Biochemist: The target is GldH, a gliding motility lipoprotein from Mucilaginibacter pallidiroseus, and the sequence I have may be only one domain of it. The binder is a nanobody. Residues are counted straight along each chain, not in an antibody numbering scheme.

Target sequence: MQGCTDPSMVIDDSREVSNHNWSYINRVKFDVKIDDTSKPYNLYLNLRVGGTYKYSNIFILLKQTSANKKKVATTRYEFKLANADGEWLGSGSGNLYSYQLPLRTKYKFPVAGTYHFEIEQNMRDNPLHDVSDVGLRVEKAQ

Starting nanobody sequence: DVQLQESGGGLVQAGGSLRLSCAASGSVDSFSMLGWWRQAPGKEREFVARIIDNEFKDLADSVKGRFTISIDSAENTLALQMNRLKPEDTAVYYCFAADDSEYWGQGTQVTVSS

A model of the two together, with the target as the first chain:
């Protein structure tokens, strides 16, 4: 019961953050092979935070190095994790809240090859406490 | 190992200006993040301003419009220009740098008198 059955998925992976304290220098890294540049893709941040996470939001940097390594693009994202009343918007599992947050929608890669992605926390606290897991999902879009 | 040394702190009247500098033993252009944090007595260290990848500048809301952060590559320094200083800006200001490791300076005292 461990196989993936999602044919649109290119990658859906997450890394546990050591001691659940995410420092600026602990960049979460993924290599993603893109074979078909005629299709659009959706990119998501996978994120799990604990119930004591201090903020209602999170900023991250997504660094994308192109397949030919000539271009590095850095984009800053903000995501809402809780509403104004402090209710978590993620899916609960024990004392953890899980999110799959849109980074890029219907994105077309310019060239085929292996892209390098790095995800860095961009909050003003370092380390950022109570972050359990950080990951990347890349899927073919419709 | 990178060493950071702050200078330019001191006593200034409210409304005045100071310029902080941070000298680095390594190239300032090589860090993915450079910035300034500050700590007032009895408080936790708080963010002031940073430059990310020599490109994105991020400033705390309390200092936007008053403080400017910059890199002087020729002098190999990070600078913080502080204008229209207020008593609540009183703190020890720390230079911060990160690449694959994190580095802190020893701090410089800024005191703003009313």
């Amino acid at each position: 019961m461990q196989g993936c059955t999602d044919p649109s998925m290119v990658i859906d992976d997450s890394r546990e953050v050591s001691n659940h304290n995410w420092s600026y220098i602990n960049r979460v890294k993924f290599d993603v092979k893109i074979d078909d540049t005629s299709k659009p893709y959706n990119l998501y941040l996978n994120l799990r935070v604990g119930g004591t996470y201090k903020y209602s939001n999170i900023f991250i940097l997504l660094k994308q190095t192109s397949a030919n390594k000539k271009k590095v693009a850095t984009t800053r994202y903000e995501f809402k994790l809780a509403n104004a009343d402090g209710e978590w918007l993620g899916s609960g599992s024990g004392n953890l809240y899980s999110y799959q947050l849109p980074l890029r929608t219907k994105y077309k890669f310019p060239v085929a090859g292996t892209y390098h992605f790095e995800i860095e926390q961009n909050m003003r606290d370092n380390p950022l406490h109570d972050v359990s897991d950080v990951g990347l999902r890349v899927e073919k879009a419709q | 190992d990178v060493q950071l040394q702050e200078s330019g702190g001191g006593l200034v009247q409210a409304g005045g200006s100071l310029r902080l500098s941070c000298a680095a033993s390594g190239s300032v252009d090589s860090f993915s993040m450079l910035g300034w944090w500050r700590q007032a007595p009895g408080k936790e260290r708080e963010f002031v301003a940073r430059i990310i990848d020599n490109e994105f500048k991020d400033l705390a809301d309390s200092v936007k419009g008053r403080f400017t952060i910059s890199i002087d590559s020729a002098e190999n320094t990070l600078a913080l220009q502080m204008n229209r200083l207020k008593p609540e800006d009183t703190a020890v200001y720390y230079c911060f740098a990160a690449d694959d490791s994190e580095y802190w300076g020893q701090g410089t005292q800024v005191t703003v008198s009313s």

Where on the target does the nanobody sit, and how far can we trust what we say about it?

Structural biologist: It sits on a patch built from strands and loops. The strands supply the target's Leu61, Thr74, Thr75, Arg76 and Glu120. The loops supply Ser23, Tyr24, Ile25, Arg27, Asn122, Met123, Arg124 and Asn126. Structures and outcomes here are all computed, and nobody has measured an affinity.

Biochemist: The first design pairs Met33Glu in CDR1 with Ile52Val in CDR2. Suppose someone swapped in Met33Glu + Ile52Val. Would that be an upgrade for binding?

Structural biologist: No, a predicted downgrade. In the reference, Met33 packs against the target's Tyr24, and Ile52 only grazes Leu61 and Asn122. With both changes the model finds no placement it trusts. One likely reason is that glutamate puts a charge where a nonpolar side chain met an aromatic ring. The starting nanobody remains the reference.

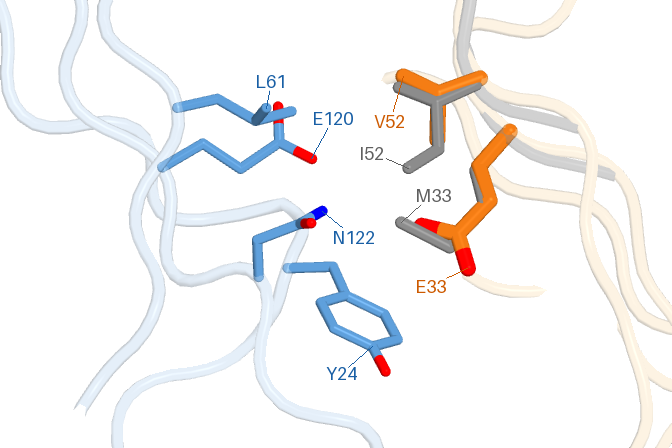
Met33Glu + Ile52Val laid onto the reference's pose, old side chains gray, new ones orange, and target residues Tyr24, Leu61, Glu120 and Asn122 blue. In every panel, a dashed line is a polar contact in that particular model; the discussion ignores those that don't recur across predictions.

Biochemist: Next, Phe56Trp in CDR2 comes with Glu102Asn in CDR3. If both went into the binder, would the complex with the target be more or less stable?

Structural biologist: Less stable, by prediction. Glu102 packs on the target's Ile25 and hydrogen-bonds to Asn126, while Phe56 has no steady partner at this stage. The variant gets no reliable pose. Asparagine is shorter and uncharged, so it may not replace what Glu102 does, but the tryptophan came along too and the two can't be separated. The reference is unchanged.

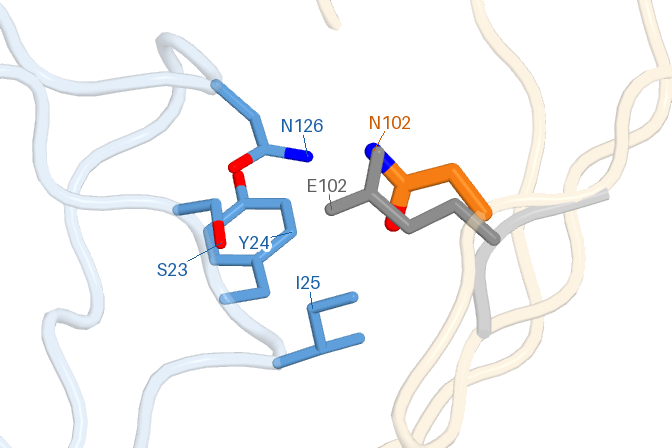
Glu102Asn laid onto the reference's pose, with target residues Ser23, Tyr24, Ile25 and Asn126.

Biochemist: Does the Ser32Trp + Glu102Ala variant, with one change in CDR1 and one in CDR3, weaken or strengthen the association of the binder with the target?

Structural biologist: It is predicted to weaken it. Ser32 hydrogen-bonds to the target's Arg27, and Glu102 has the Ile25 and Asn126 contacts I just described. The model can't place the variant with confidence. Alanine cannot make a side-chain hydrogen bond, which probably hurts, though the bulky tryptophan may share the blame. We keep the starting nanobody.

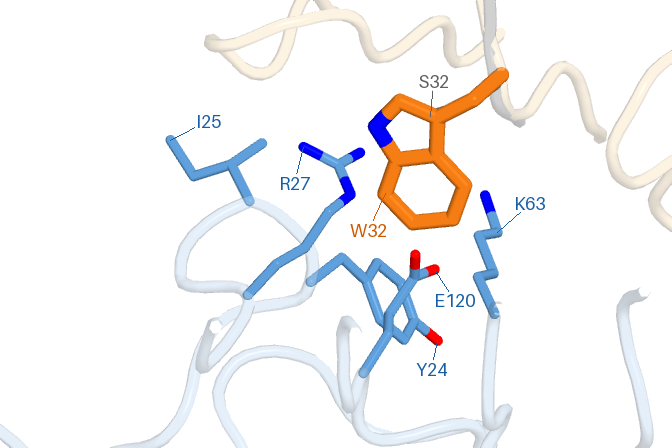
Ser32Trp laid onto the reference's pose, with target residues Tyr24, Ile25, Arg27, Lys63 and Glu120.

Biochemist: Now a single change in CDR3. Tell me what Ala98Met does to affinity for the target.

Structural biologist: It raises the predicted affinity by a large margin. Ala98 just brushes the target's Ile25, whereas Met98 packs on both Tyr24 and Ile25. Elsewhere, Arg50 loses a hydrogen bond to Asn122 and Asp53 loses its salt bridge with Lys63. The likely gain is nonpolar surface buried against two nonpolar partners. Ala98Met is carried forward, so the reference now has Met98.

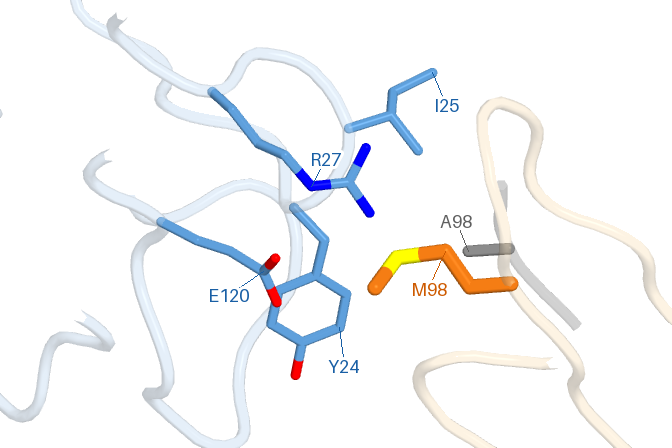
Ala98Met, with target residues Tyr24, Ile25, Arg27 and Glu120.

Biochemist: On that new reference, comment on whether Asp53Asn in CDR2 plus Asp99Tyr in CDR3 favours or disfavours binding to the target.

Structural biologist: The pair is predicted to disfavour binding strongly. Asp53 is now only lightly in touch with the target's Thr74. Asp99 holds Arg27 through a hydrogen bond from its own backbone. Neither contact can be read in the variant, whose pose is uncertain. Perhaps a large aromatic side chain at 99 disturbs the loop, but the pairing leaves that open. The Met98 design stays.

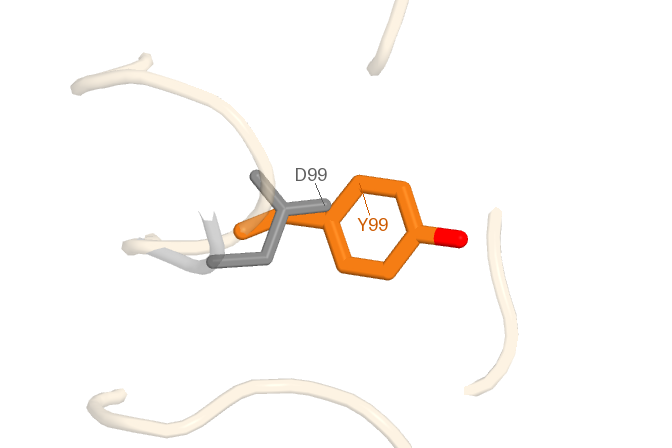
Asp99Tyr laid onto the reference's pose, with no target residue close enough to be drawn.

Biochemist: Suppose someone swapped in Met33Leu + Asp99Ser, in CDR1 and CDR3. Would that be an upgrade for binding?

Structural biologist: No, a large predicted downgrade. Yet the listed contacts survive: Leu33 still packs on the target's Tyr24, and Ser99 still makes the backbone hydrogen bond to Arg27. The contacts don't explain the drop, and nothing here tells us which change causes it. The reference holds.

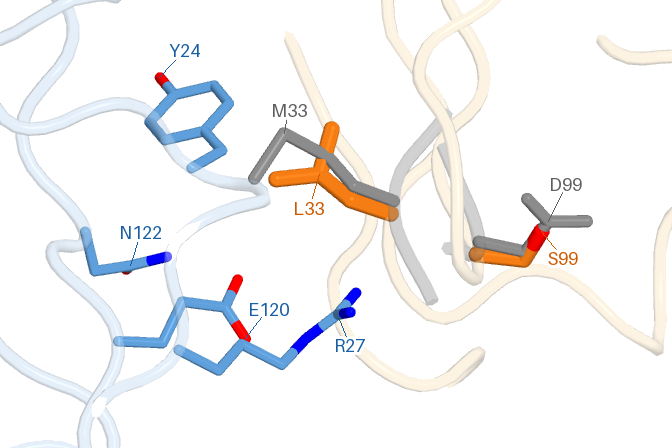
Met33Leu + Asp99Ser, with target residues Tyr24, Arg27, Glu120 and Asn122.

Biochemist: If Phe96Leu + Asp99Tyr, both in CDR3, went into the binder, would the complex be more or less stable?

Structural biologist: Far less stable, as modelled. Phe96 stacks its bulk on the target's Tyr24, and Asp99 supplies the backbone bond to Arg27. With both replaced, no dependable pose emerges. Leucine is nonpolar but has no aromatic ring, which may matter beside a tyrosine. Asp99Tyr is in the mix again, so the cause isn't isolated. No change to the reference.

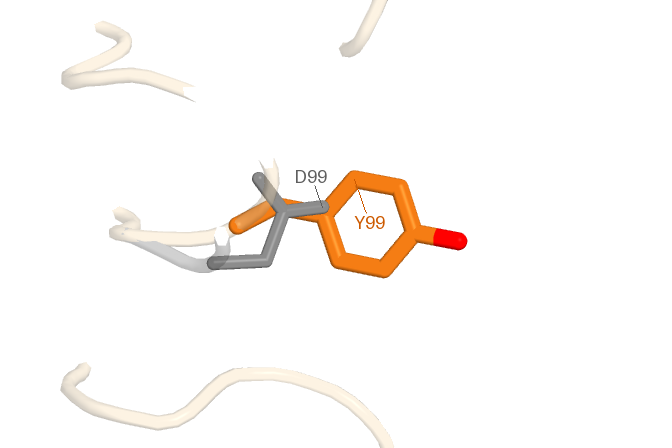
Asp99Tyr laid onto the reference's pose, with no target residue near enough to be drawn.

Biochemist: The same two positions again, with different residues. Does the Phe96Ser + Asp99Phe variant weaken or strengthen the association of the binder with the target?

Structural biologist: It weakens it greatly, according to the predictions. The contacts at stake are the same, Phe96 on Tyr24 and the backbone of residue 99 to Arg27, and again the pose can't be trusted. Serine is small and polar, so it probably gives up the packing on Tyr24. The phenylalanine at 99 could contribute as well. The reference is still the Met98 design.

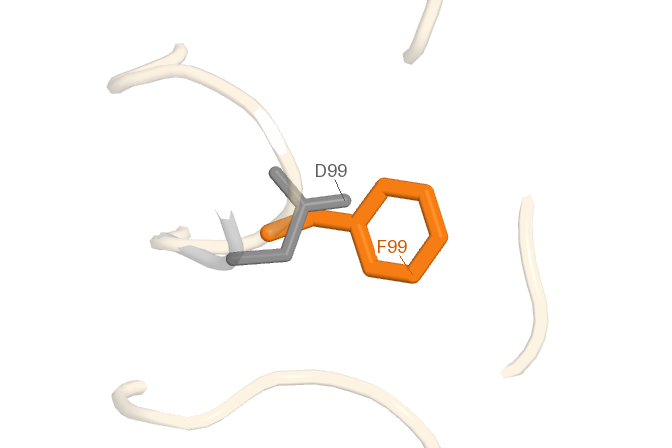
Asp99Phe laid onto the reference's pose, with no target residue close enough to be drawn.

Biochemist: Here is a CDR3 change on its own. Tell me what Asp100Tyr does to affinity for the target.

Structural biologist: It lowers the predicted affinity by a wide margin. Asp100 forms a salt bridge with the target's Arg27. Tyrosine carries no negative charge, so it cannot form that bridge, and the model has no firm placement for the variant. Because this change stands alone, the loss belongs to it. Asp100 stays in the reference.

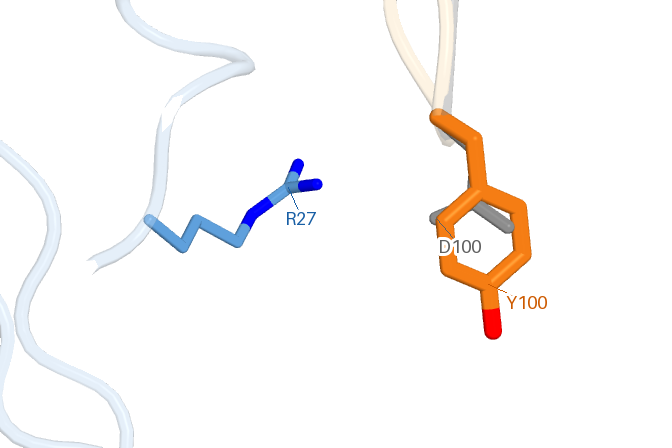
Asp100Tyr laid onto the reference's pose, with target residue Arg27.

Biochemist: Comment on whether Asp58Asn in CDR2 plus Asp99Asn in CDR3 favours or disfavours binding.

Structural biologist: It strongly disfavours binding in the predictions. Asp58 has a salt bridge with the target's Arg124, and Asp99 has its backbone bond to Arg27. The variant's pose is not reliable enough to show what replaces them. Asparagine is neutral, so losing the charge at 58 is a plausible cause, but the change at 99 is not ruled out. The reference stands.

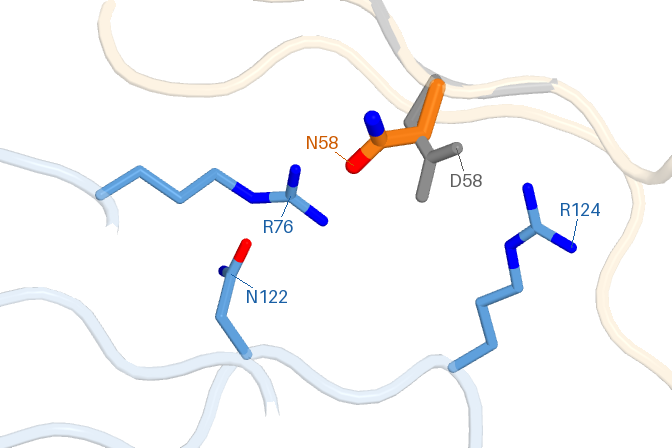
Asp58Asn laid onto the reference's pose, with target residues Arg76, Asn122 and Arg124.

Biochemist: Back to the residue that was carried forward in CDR3. Suppose someone swapped in Met98Leu. Would that be an upgrade for binding?

Structural biologist: No, more of a wash by prediction. Leu98 keeps the packing on the target's Tyr24 but not on Ile25, and Arg50 loses its hydrogen bond to Tyr24. Those losses barely register in the outcome. Both side chains are sizeable and nonpolar, which may be what counts most here. With no gain, methionine stays.

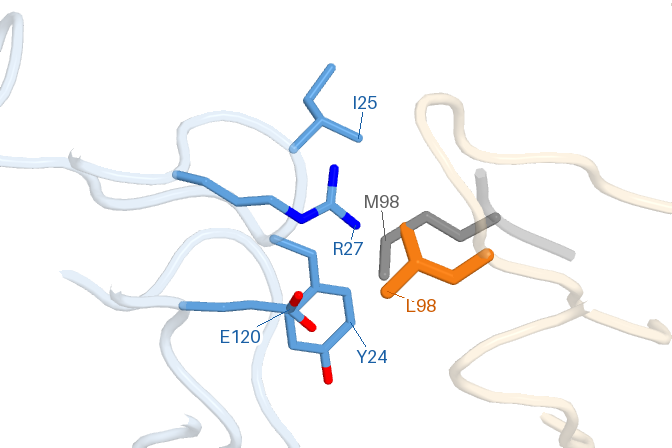
Met98Leu, with target residues Tyr24, Ile25, Arg27 and Glu120.

Biochemist: If Ile52Val + Lys57Thr, both in CDR2, went into the binder, would the complex be more or less stable?

Structural biologist: More stable, by prediction. Ile52 grazes the target's Leu61, Arg76 and Asn122, while Val52 packs properly on Leu61. Residue 57 has no steady contact before or after. Elsewhere, Arg50 regains a hydrogen bond to Asn122 and Asp53 its salt bridge with Lys63, but Asp58 loses its bridge to Arg124 and Arg50 sits near that same like-charged arginine. The better nonpolar fit on Leu61 may help, though the share due to Lys57Thr is unknown. Both changes join the reference.

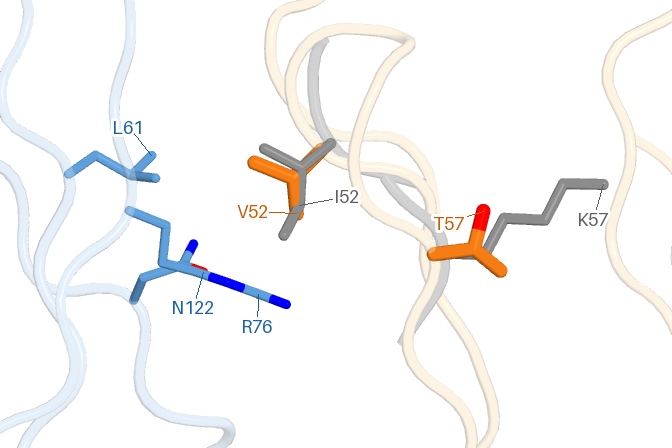
Ile52Val + Lys57Thr, with target residues Leu61, Arg76 and Asn122.

Biochemist: Does the Phe56Trp + Asp99Asn variant, in CDR2 and CDR3, weaken or strengthen the association of the binder with the target?

Structural biologist: It is predicted to strengthen it. Phe56 by now packs on the target's Leu61 and Arg76, and Trp56 covers those two plus Thr74 and Thr75. Asn99 keeps the backbone hydrogen bond to Arg27. Tryptophan's larger aromatic surface probably helps, but the two changes arrived together, so neither gets sole credit. The reference now carries Met98, Val52, Thr57, Trp56 and Asn99.

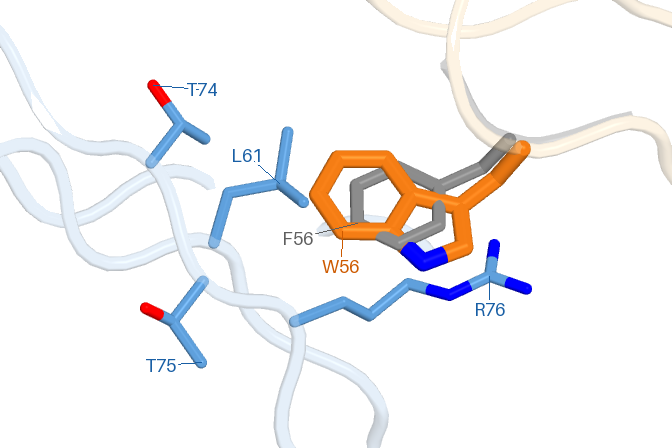
Phe56Trp, with target residues Leu61, Thr74, Thr75 and Arg76.

Biochemist: Tell me what Asp53Phe + Leu59Val, both in CDR2, does to affinity for the target.

Structural biologist: It lowers the predicted affinity. Phe53 does gain packing on the target's Leu61 and Thr74, which Asp53 merely skims. Leu59, however, makes a backbone hydrogen bond to Arg124, and Val59 is left with only a glancing contact. Losing that bond may outweigh the new packing, though the pair doesn't prove it. The reference is kept.

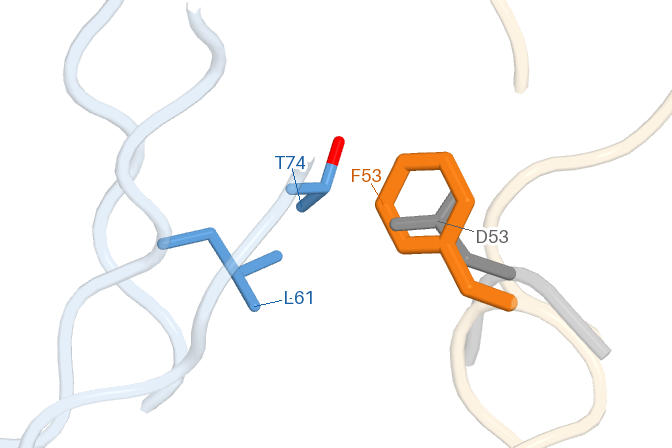
Asp53Phe, with target residues Leu61 and Thr74.

Biochemist: Comment on whether Ser101Ile, in CDR3, favours or disfavours binding to the target.

Structural biologist: It disfavours binding, as computed. Residue 101 has the same faint contact with the target's Ile25 either way. The differences lie elsewhere: Trp37 gains packing on Tyr24 and Asp58 a salt bridge with Arg124, while Arg50 loses its bond to Asn122, and Val52 and Trp56 both lose their packing on Leu61. The bulkier isoleucine may shift the binder slightly, at Leu61's expense. Ser101 remains.

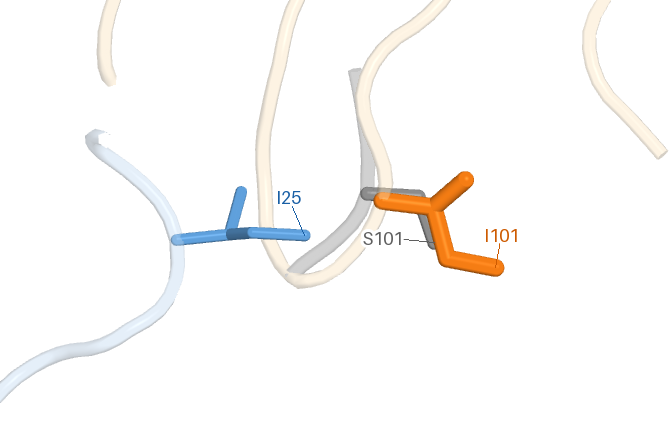
Ser101Ile, with target residue Ile25.

Biochemist: Suppose someone swapped in Val52Thr in CDR2. Would that be an upgrade for binding?

Structural biologist: No, a large predicted downgrade. Val52 packs on the target's Leu61, and Thr52 has no steady contact at all. Trp56 also loses its packing on Leu61 and Thr74, and Arg50 its bond to Asn122. New contacts from Trp37 to Tyr24 and Asp58 to Arg124 don't make up for it. Threonine is close to valine in size but more polar, which likely suits Leu61 poorly. Val52 stays.

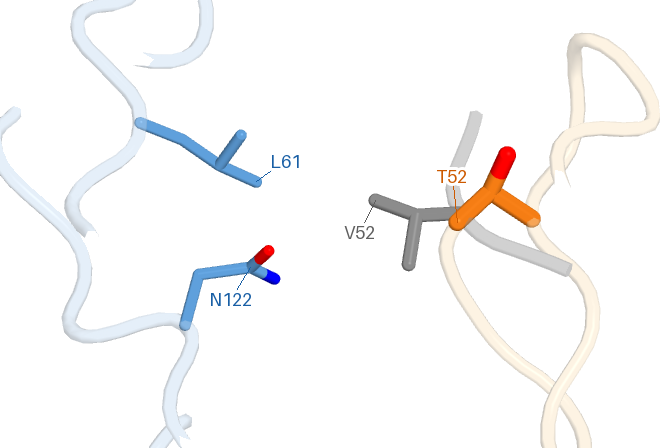
Val52Thr, with target residues Leu61 and Asn122.

Biochemist: If Asn99Gly went into CDR3, would the complex with the target be more or less stable?

Structural biologist: Less stable, by prediction. Gly99 still makes the backbone bond to the target's Arg27. Ser32 gains a hydrogen bond to Glu120, Asp53 packs on Thr74, and Asp58 bridges to Arg124. Against that, Arg50 loses its hydrogen bonds to Tyr24 and Asn122, and Trp56 its packing on Leu61. Glycine's extra flexibility may loosen the loop. Asn99 is retained.

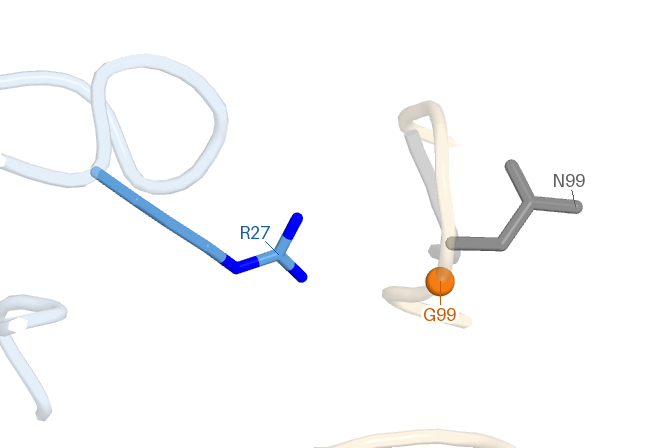
Asn99Gly, with target residue Arg27.

Biochemist: Which design stands as the overall best, then?

Structural biologist: The one with Ile52Val, Phe56Trp, Lys57Thr, Ala98Met and Asp99Asn. It is predicted to bind far better than the starting nanobody, with a confident modelled interface.

Final nanobody sequence: DVQLQESGGGLVQAGGSLRLSCAASGSVDSFSMLGWWRQAPGKEREFVARIVDNEWTDLADSVKGRFTISIDSAENTLALQMNRLKPEDTAVYYCFAMNDSEYWGQGTQVTVSS

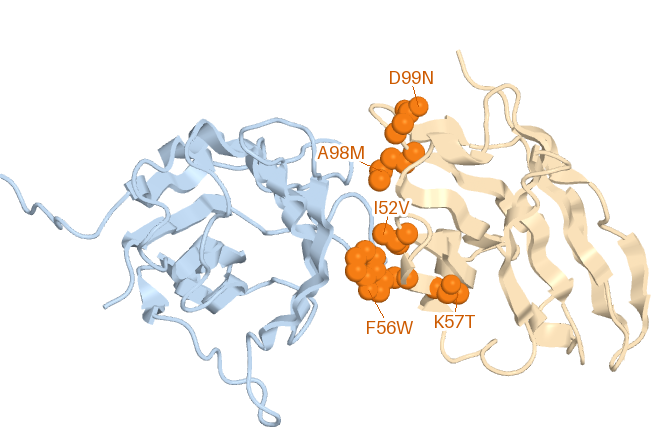
The whole final complex, target pale blue and binder pale orange, with the side chains that differ from the start as orange spheres.

Biochemist: So what does this target want from a binder?

Structural biologist: The predictions favour a sizeable nonpolar side chain at 98, over Tyr24 and Ile25; methionine and leucine come out level there. They favour valine at 52 against Leu61, and not the more polar threonine. Tryptophan at 56 looks good beside Leu61, Thr74, Thr75 and Arg76, though it succeeded only alongside Asp99Asn.

For the target's arginines, they favour keeping acids. Asp100 facing Arg27 is the clearest case, because it was tested alone. Asp58, near Arg76 and Arg124, is probably similar, but it was only changed together with residue 99. Arg50 was never changed, and its hydrogen bonds to Tyr24 and Asn122 look worth protecting.

Phe96 and Met33 on Tyr24, and Glu102 by Ile25 and Asn126, are best left alone, though every test of them included a second change. The same caution covers Leu59, whose backbone holds Arg124.

Position 99 is delicate. Its backbone reaches Arg27, yet serine and glycine fared poorly even with that bond intact, and designs with tyrosine or phenylalanine there did badly too. Asparagine appears in one losing pair and one winning pair, so its value may depend on its surroundings. Also avoid bulk at 101: isoleucine gained nothing locally and came with lost packing on Leu61.